User: The target is sulfurtransferase complex subunit TusB from Candidatus Lokiarchaeota: MQEKKKIVYLYGFSHTNDAKFDILFEIIQEHSQLNIDMIIIFLHDGVIGTSKRTLTTEKLRNLLNLPISVYALIPDIKARGMDPKTLNDKVKGIGYDQLVDVLVESEKIVSWM

The starting antibody Fv, numbered sequentially along its heavy (H:) and light (L:) chains, is: VH: QVQLVQSGAEVKKPGASVKVSCKASGYSLKLFDVSWVRQAPGQGLEWMGVIRAGGSTHYAQKLQGRVTMTTDTSTSTAYMELRSLRSDDTAVYYCARDVNFNANVWGQGTTVTVSS VL: DIQMTQSPSSLSASVGDRVTITCRASEDDDILVSWYQQKPGKAPKLLIYANKYLWTGVPSRFSGSGSGTDFTLTISSLQPEDFATYYCQQNRLPLTFGQGTKLEIK

This is the structural model for those sequences.
């Protein structure tokens, strides 16, 4: 059996009307169809809009429809006055220790920050 | 390769508890969710719950209060414990690796029989 | 909770037939549907995710469609190995399966 590749994307920009987010979405969509394990970690301003208490943007909704693991860094959520308990069901809140675990366990890390 | 191997069949009396193990290999249990699904004889699939990477849990309403899902990342093993067993808990219990609510890798199943 | 109702509950068809199985959600809550195949004595296998996308290694005769509350799984030309039970599952917590559709080959 073939070893399945794992790629982690760190994304720190707002994903509303952002050309960078559009490019990231296209890359992830292509790779998700190739059955590559994809992980996205939202941090910095990338956490904005991940709460189910706000309207989810079309761009984020389309990303969350893909078979990918999505995380958001809890310290960055709190720093922006958001409540981690209100995260979208498809977004998992993580702390710094968990962030390090994800990075250490991954074969490839791509930073969009 | 990604694989989930479950513990062996169990026979229990009503009122007892059962704890099914699910050992993951070929990936890190720290990175992906584990869902649990059961199937009573001759019946359809029933979603029981999920333990998220990071440890948060969500359970089916009918099992709330009777089920506990945990992970031990040091042994790469997920656990599902069902308490206060009833005869209608007789089923095959599956664990699965869950990616954004898609179960893309499944364990072989564990038969739990609850009889007096 | 969102209930998923599959139809038909069972179906007989011949090799080469086009087969359609439907699922209806009890409410429209921006849901997506996955489809699973289960053969007797085996664990389920993922076929379709997000209503319409084929999982890797799934034959192209399988397709999915639908939105809102109505979703379908289609097998364009039935093969002998497609004899199985099929389940839909909706993706909002708590997740729920349809009751299943048993496909029998005549």
């Amino acid at each position: 059996m073939q070893e399945k590749k794992k790629i982690v994307y760190l994304y720190g920009f707002s994903h509303t009307n952002d050309a960078k987010f559009d490019i990231l979405f296209e890359i992830i969509q292509e790779h998700s169809q190739l059955n590559i394990d994809m992980i996205i970690i939202f941090l910095h301003d990338g956490v904005i809009g991940t709460s189910k208490r706000t309207l989810t943007t079309e761009k984020l909704r389309n990303l969350l429809n893909l078979p990918i693991s999505v995380y958001a860094l809890i310290p960055d959520i709190k720093a922006r006055g958001m409540d981690p308990k209100t995260l979208n069901d498809k977004v998992k809140g993580i702390g710094y220790d968990q962030l390090v675990d994800v990075l250490v366990e991954s074969e490839k890390i791509v930073s969009w920050m | 390769q990604v694989q989930l191997v479950q513990s062996g069949a169990e026979v229990k009396k009503p009122g007892a508890s059962v704890k099914v193990s699910c050992k993951a290999s070929g990936y890190s249990l720290k990175l992906f969710d584990v869902s649990w699904v059961r199937q009573a004889p001759g019946q359809g699939l029933e979603w029981m719950g999920v333990i998220r990477a990071g440890g948060s849990t969500h359970y089916a309403q009918k099992l709330q209060g009777r089920v506990t899902m945990t992970t031990d990342t040091s042994t790469s093993t997920a656990y599902m414990e069902l308490r206060s067993l009833r005869s209608d808990d007789t089923a095959v219990y599956y664990c699965a690796r869950d990616v954004n609510f898609n179960a893309n890798v499944w364990g072989q199943g564990t038969t739990v029989t609850v009889s007096s | 909770d969102i209930q998923m109702t599959q139809s038909p509950s069972s179906l007989s068809a011949s090799v080469g037939d086009r087969v359609t199985i439907t699922c209806r959600a009890s409410e429209d809550d921006d849901i997506l549907v996955s489809w699973y195949q289960q053969k007797p004595g085996k664990a389920p296998k993922l076929l379709i995710y997000a209503n319409k996308y084929l999982w890797t290694g799934v034959p192209s005769r399988f397709s999915g469609s639908g939105s809102g509350t109505d979703f379908t799984l289609t097998i364009s030309s039935l093969q002998p190995e497609d004899f199985a039970t099929y389940y839909c599952q909706q993706n909002r917590l708590p997740l729920t399966f349809g009751q299943g559709t048993k496909l029998e080959i005549k």

All structures and binding effects here are computed predictions, not laboratory measurements.

What happens to binding when the binder carries H:Asp33Tyr and L:Asn91Gln?

Model: Predicted binding deteriorates sharply, so the starting design remains the parent. H:Asp33 in CDR-H1 forms a salt bridge with target Lys92, while L:Asn91 in CDR-L3 grazes Lys90. Tyrosine removes the complementary charge and adds bulk, a plausible cause, but the variant cannot be placed reliably on the target.

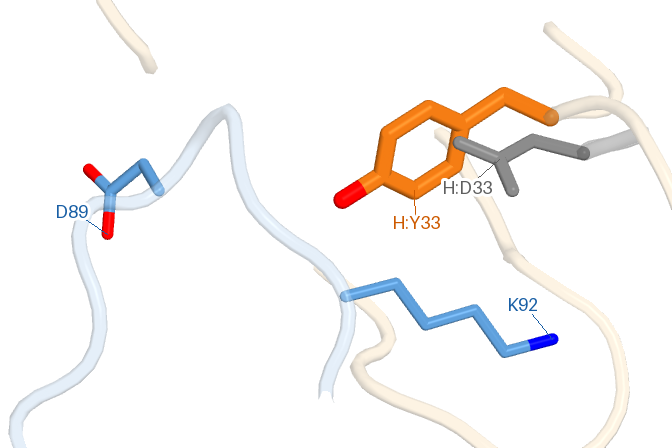
H:Asp33Tyr with target Asp89 and Lys92, showing the old side chain in gray, the new in orange and target residues in blue. The close-ups each come from a single predicted structure, whose polar contacts are dashed; only those that persist from model to model count as bonds in the text.

User: Does a variant with H:Ser28Ala, H:Leu31Phe, H:Phe32Tyr and L:Asp30Gly lose or gain affinity?

Model: It loses predicted affinity. In CDR-H1, H:Ala28 remains peripheral, H:Phe31 trades target Lys6 for Asp101, and H:Tyr32 adds a hydrogen bond to Asp37. Nearby, H:Ala53 loses its packing against Tyr71. Glycine in CDR-L1 also gives up the salt bridge to Arg61. Any of these changes could contribute.

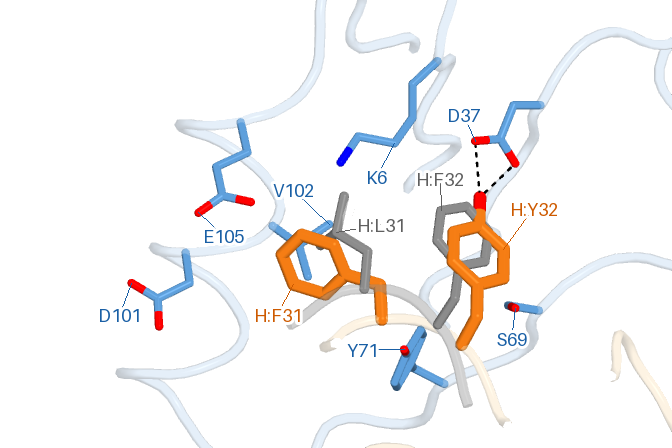
H:Leu31Phe and H:Phe32Tyr with target Lys6, Asp37, Tyr71 and Glu105.

User: Do H:Leu31Gln and L:Trp55Phe make this a weaker binder?

Model: Yes, much weaker in the prediction, with no dependable binding arrangement. H:Leu31 nestles against target Ile39, Val102, Lys6 and Glu105, and L:Trp55 in CDR-L2 covers Pro67. A polar glutamine probably suits that partly hydrophobic patch poorly, and the smaller ring may cover the proline less well.

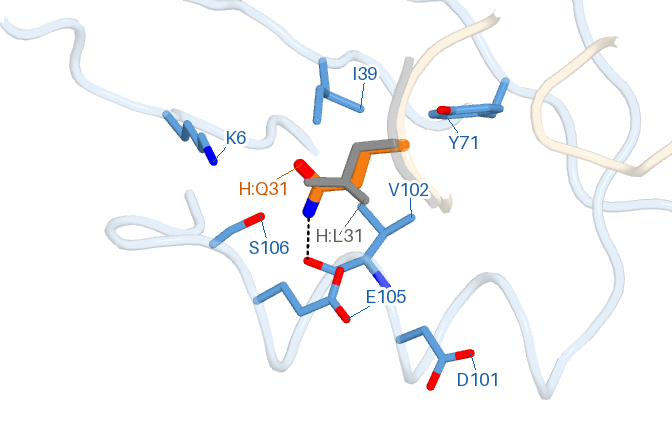
H:Leu31Gln with target Lys6, Ile39, Val102 and Glu105.

User: Do H:Phe101Leu and L:Thr56Asn compromise binding relative to the parent?

Model: Yes, they are predicted to. H:Phe101 in CDR-H3 lies against the target loop residues Asp89 and Lys90, whereas leucine holds no lasting contact. L:Asn56 in CDR-L2 merely brushes Gln33. Hydrophobicity alone seems insufficient at H:101, where the ring's reach and flat face may matter.

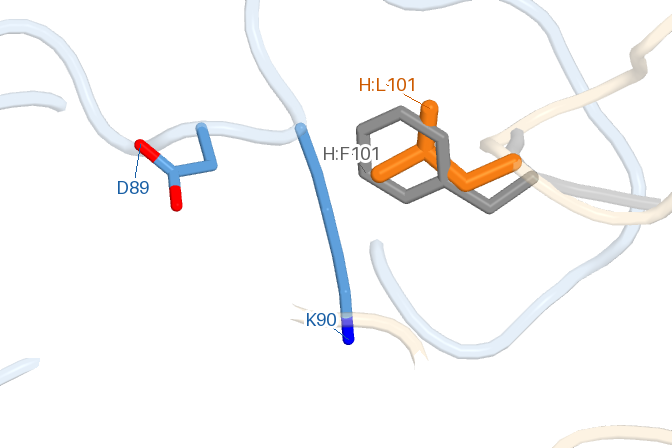
H:Phe101Leu with target Asp89 and Lys90.

User: Would H:Ser28Lys, H:Arg52Phe, H:Arg97Ile and L:Trp55Glu be a gain or a loss for binding?

Model: A large predicted loss, and the variant's position on the target is uncertain. It removes the hydrogen bond from H:Arg52 in CDR-H2 to the target Asp89 backbone, and the salt bridge from H:Arg97 in CDR-H3 to Asp37. It also swaps the ring covering Pro67 for a charge and puts lysine at the interface's edge. These effects cannot be separated.

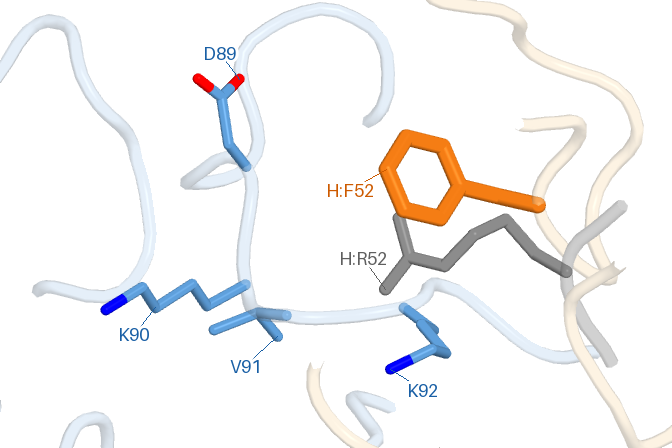
H:Arg52Phe with target Asp89, Lys90, Val91 and Lys92.

User: Would you expect H:Arg52Ser and L:Leu93Lys to destabilise the complex?

Model: Yes, it is likely destabilised severely, and no trustworthy pose emerges. Serine is probably too short to reach the target Asp89 backbone or lie along Lys92 as arginine does. L:Leu93 in CDR-L3 also rests against Asp89, and offering that residue a positive lysine does not rescue the variant.

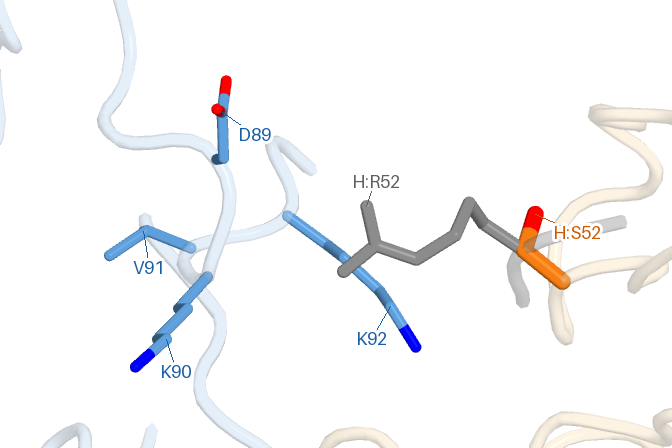
H:Arg52Ser with target Asp89, Lys90, Val91 and Lys92.

User: How does binding respond to H:Leu31Phe with L:Ile31Thr?

Model: It probably improves, and this variant becomes the parent. H:Phe31 keeps leucine's contacts, including the backbone hydrogen bond to target Tyr71, and extends to Asp101. H:Gly26 gains a backbone hydrogen bond with Lys4. L:31 in CDR-L1 stays off the target, so fuller packing by the ring is the likelier explanation, though it is not isolated. The earlier loss involving H:Phe31 may reflect its companion mutations.

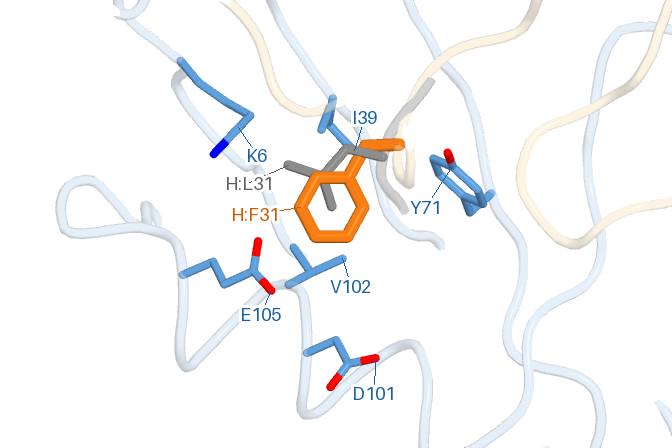
H:Leu31Phe with target Lys6, Ile39, Asp101, Val102 and Glu105.

User: Does the variant with H:Ser28Ala and H:Gly54Val lose or gain affinity against this parent?

Model: Neither, by the prediction, so the parent stays. Alanine drops serine's faint contacts with target Glu3 and Glu105. Valine in CDR-H2 settles against Tyr71 and Lys92, where glycine only skims Gln98. There appears to be room for a branched side chain, but no net benefit here.

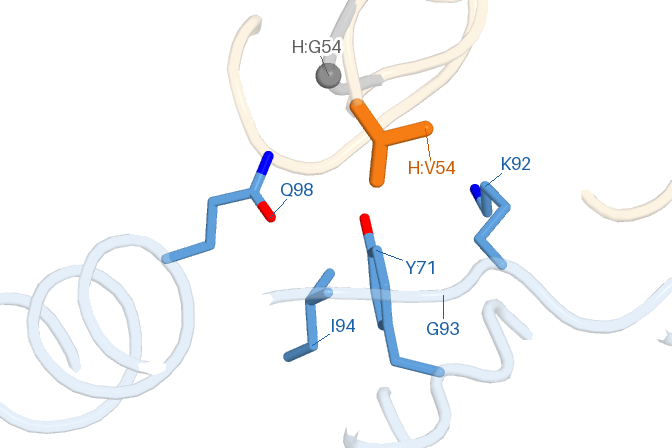
H:Gly54Val with target Tyr71, Lys92 and Gln98.

User: Do H:Ser28Gly and H:Phe101Pro weaken binding?

Model: Yes, predicted binding is far weaker, without a reliable pose. H:Ser28 contributes little direct contact, although glycine could loosen CDR-H1. Proline removes the ring lying against target Asp89 and Lys90 and constrains the CDR-H3 backbone, making it the stronger suspect.

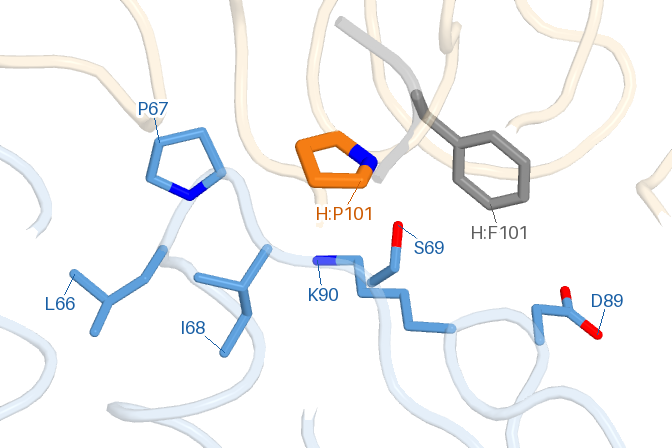
H:Phe101Pro, laid onto the parent's pose, with target Pro67, Asp89 and Lys90.

User: Is binding compromised by H:Tyr27Phe, H:Ala53Thr, L:Leu32Glu and L:Arg92Pro?

Model: Yes, heavily, according to the prediction. H:Phe27 keeps tyrosine's light contacts, and H:Thr53 in CDR-H2 leans more firmly on target Tyr71. L:Glu32 in CDR-L1 exchanges packing against Asn65 for a salt bridge with Lys90. L:Pro92 meets Asp89, but L:Leu93 loses it. The contacts hardly explain so large a drop, though proline may distort CDR-L3.

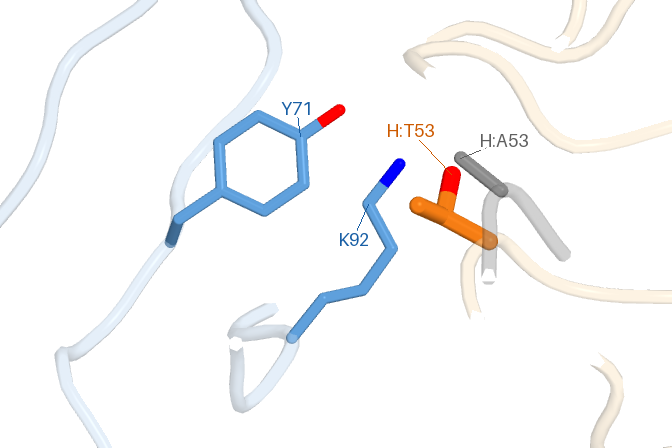
H:Ala53Thr with target Tyr71 and Lys92.

User: Would H:Asp33Asn with L:Asn91Gly be a gain or a loss?

Model: A large loss in modelled binding. Asparagine has nearly aspartate's shape but no charge, and the salt bridge to target Lys92 disappears, as does H:Arg52's packing against that lysine. L:Gly91 still grazes Lys90. The charge probably matters, although both H:33 substitutions come with a change at L:91.

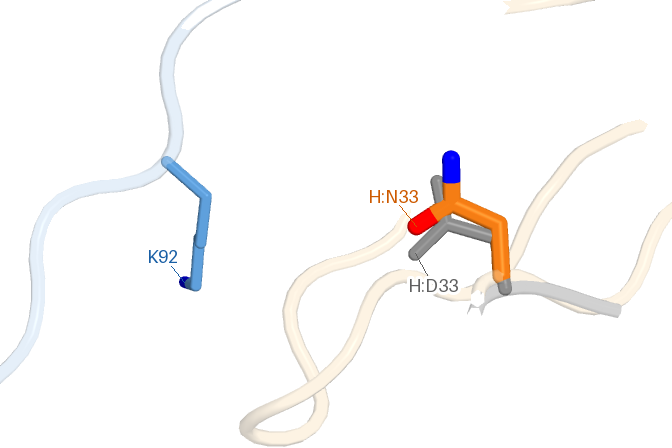
H:Asp33Asn with target Lys92.

User: Would you expect L:Asp30Tyr and L:Leu32Ala to destabilise the complex?

Model: No, it is likely stabilised, and both mutations enter the parent. In CDR-L1, tyrosine rests against target Arg61 in place of the salt bridge, while alanine keeps the contact with Asn65. L:Asn91 gains hydrogen bonds to Asn65 and Lys90, and H:Asn102 reaches Pro67. Aromatic rings pair well with arginine, and the smaller alanine may let neighbouring loops approach.

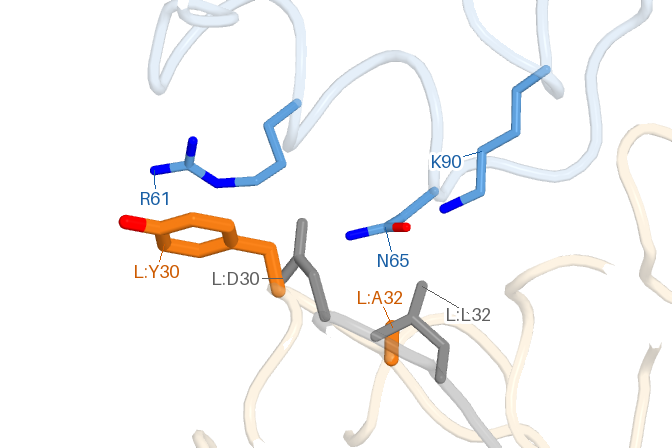
L:Leu32Ala and L:Asp30Tyr with target Arg61, Asn65 and Lys90.

User: What happens to binding with H:Phe32Tyr and the reversion L:Tyr30Asp?

Model: It probably deteriorates. The salt bridge to target Arg61 returns, and CDR-L3 gains polar contacts with Asp89. However, H:Tyr32 hydrogen-bonds to Asp37 while losing phenylalanine's packing against Ile39 and Ser69. H:Arg97 loses its salt bridge to Asp37, and the contacts with Lys4 loosen. The hydroxyl may compete for Asp37, but the reversion could also be responsible.

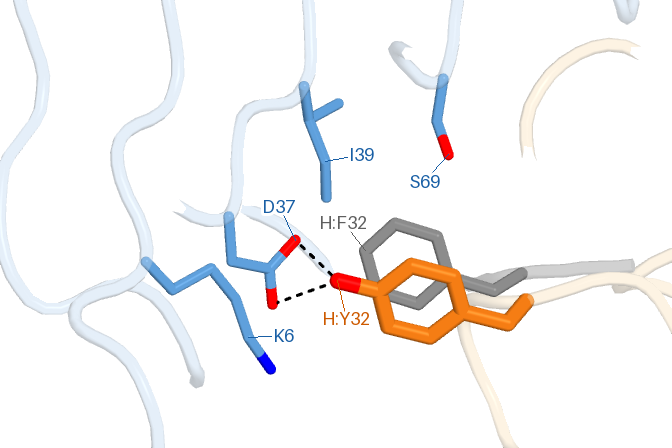
H:Phe32Tyr with target Lys6, Asp37, Ile39 and Ser69.

User: Does a variant with H:Ser28Ala, H:Gly54Thr, H:Ser56Asp and H:Ala103Leu lose or gain affinity?

Model: It gains predicted affinity and becomes the parent. H:Thr54 now rests against target Lys92, and L:Arg92 and L:Leu93 gain a salt bridge and a backbone hydrogen bond, respectively, with Asp89. H:Ala28 stays marginal, while H:Asp56 in CDR-H2 and H:Leu103 in CDR-H3 make no lasting contact. Valine at H:54 also reaches Lys92 without a gain, so that contact alone does not explain the result.

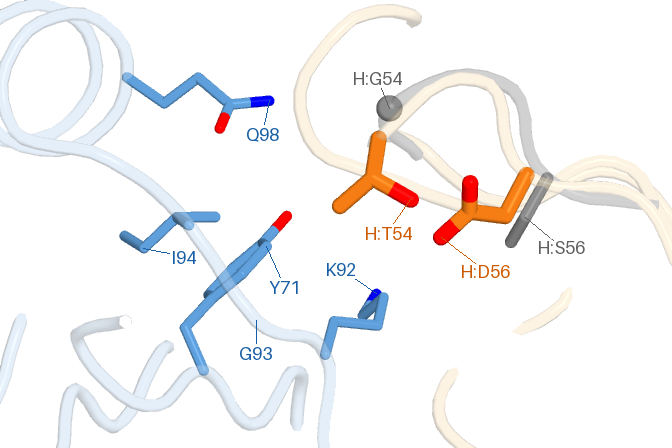
H:Gly54Thr and H:Ser56Asp with target Tyr71, Lys92 and Gln98.

User: Do H:Asn102Ile and L:Arg92Tyr make it a weaker binder?

Model: No, predicted binding is essentially unchanged, and the parent stays. Isoleucine in CDR-H3 extends the contact with target Pro67 to Leu66. Tyrosine gives up the salt bridge to Asp89 but also removes a positive charge near Lys90. These effects may cancel, or each may be small.

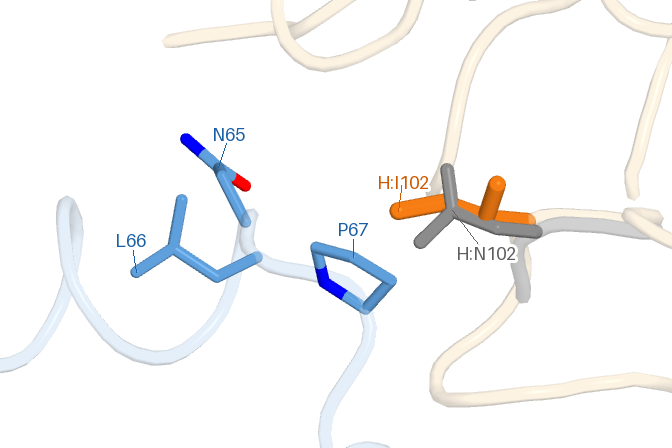
H:Asn102Ile with target Asn65, Leu66 and Pro67.

User: Do H:Arg97Gly and H:Asn100Leu compromise binding?

Model: Yes, the predicted damage is large. Glycine abolishes the salt bridge to target Asp37. H:Leu100, also in CDR-H3, touches Leu64, Ile68 and Lys90, but its side chain cannot replace asparagine's hydrogen bond to the Leu64 backbone. CDR-H1 loses contacts too. Added hydrophobic packing seems a poor substitute for these polar anchors.

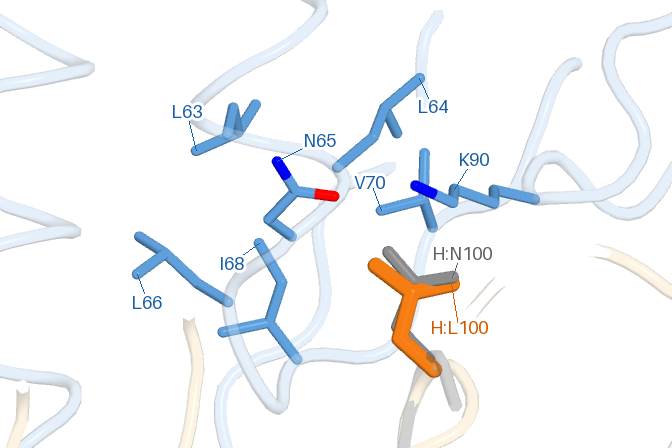
H:Asn100Leu with target Leu64, Ile68 and Lys90.

User: Would H:Tyr27His, H:Phe101Asn, L:Tyr30Glu and L:Tyr53Gln be a gain or a loss?

Model: A large predicted loss. H:His27 drifts off the target, H:Asn101 only skims Lys90, and H:Phe31 loses its hydrogen bond to Tyr71. L:Glu30 still lies against Arg61, without a salt bridge, and L:Gln53 in CDR-L2 trades packing against Gln29 for a hydrogen bond to Gln33. Blame is uncertain, but the result fits the other losses involving H:Phe101.

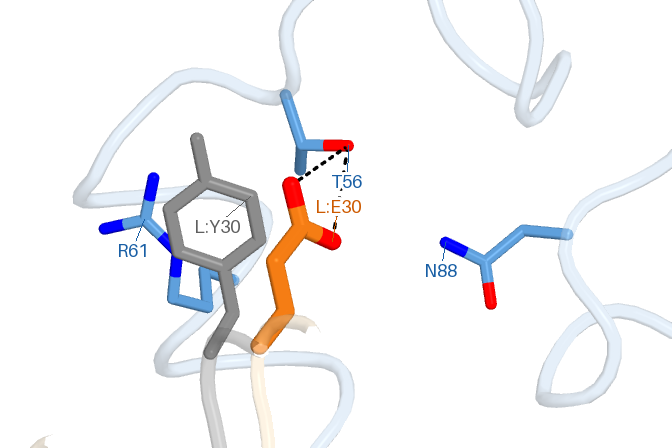
L:Tyr30Glu with target Thr56, Arg61 and Asn88.

User: Would you expect H:Asn102Ile and L:Asp29Val to destabilise the complex?

Model: No, its stability likely stays the same, so neither is kept. Isoleucine meets target Pro67 as asparagine does, and L:29 in CDR-L1 remains out of contact. H:Asn100 gains hydrogen bonds to the Leu66 and Ile68 backbone, while L:Asn91 loses those to Asn65 and Lys90, perhaps an even trade.

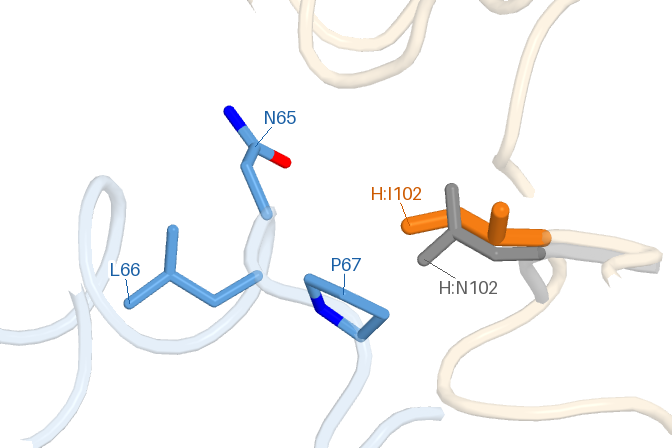
H:Asn102Ile with target Asn65, Leu66 and Pro67.

User: Which design is best overall, and what does this target want?

Model: The best carries H:Ser28Ala, H:Leu31Phe, H:Gly54Thr, H:Ser56Asp, H:Ala103Leu, L:Asp30Tyr, L:Ile31Thr and L:Leu32Ala. It is predicted to bind far better than the starting design, with a confidently modelled interface.

Its sequence is: VH: QVQLVQSGAEVKKPGASVKVSCKASGYALKFFDVSWVRQAPGQGLEWMGVIRATGDTHYAQKLQGRVTMTTDTSTSTAYMELRSLRSDDTAVYYCARDVNFNLNVWGQGTTVTVSS VL: DIQMTQSPSSLSASVGDRVTITCRASEDDYTAVSWYQQKPGKAPKLLIYANKYLWTGVPSRFSGSGSGTDFTLTISSLQPEDFATYYCQQNRLPLTFGQGTKLEIK

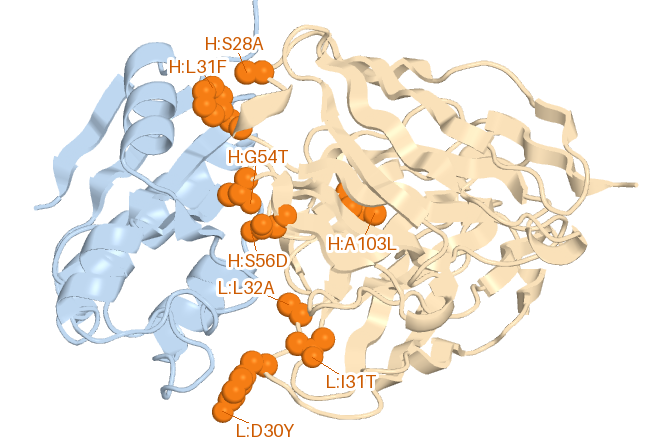
The final complex, with the target pale blue, the binder pale orange and side chains that differ from the start as orange spheres.

The predictions favor aromatic packing: H:Phe31 at the patch around target Val102, H:Phe32 against Ile39 and Ser69, H:Phe101 against Asp89 and Lys90, L:Trp55 over Pro67, and L:Tyr30 beside Arg61, with a small residue at L:32.

They also favor keeping the polar anchors: negative H:Asp33 for target Lys92, positive H:Arg97 for Asp37, long H:Arg52 for the Asp89 backbone, and the amides of H:Asn100 for the Leu64 backbone and L:Asn91 for Asn65 and Lys90. H:54 and H:102 appear more tolerant.

Because the mutations come in groups, these preferences are inferences. They argue against stripping those anchors, replacing the contacting rings with smaller or polar side chains, making H:31 polar or adding a hydroxyl at H:32. A new hydrogen bond or salt bridge is not enough to improve predicted binding when established contacts are lost along the way.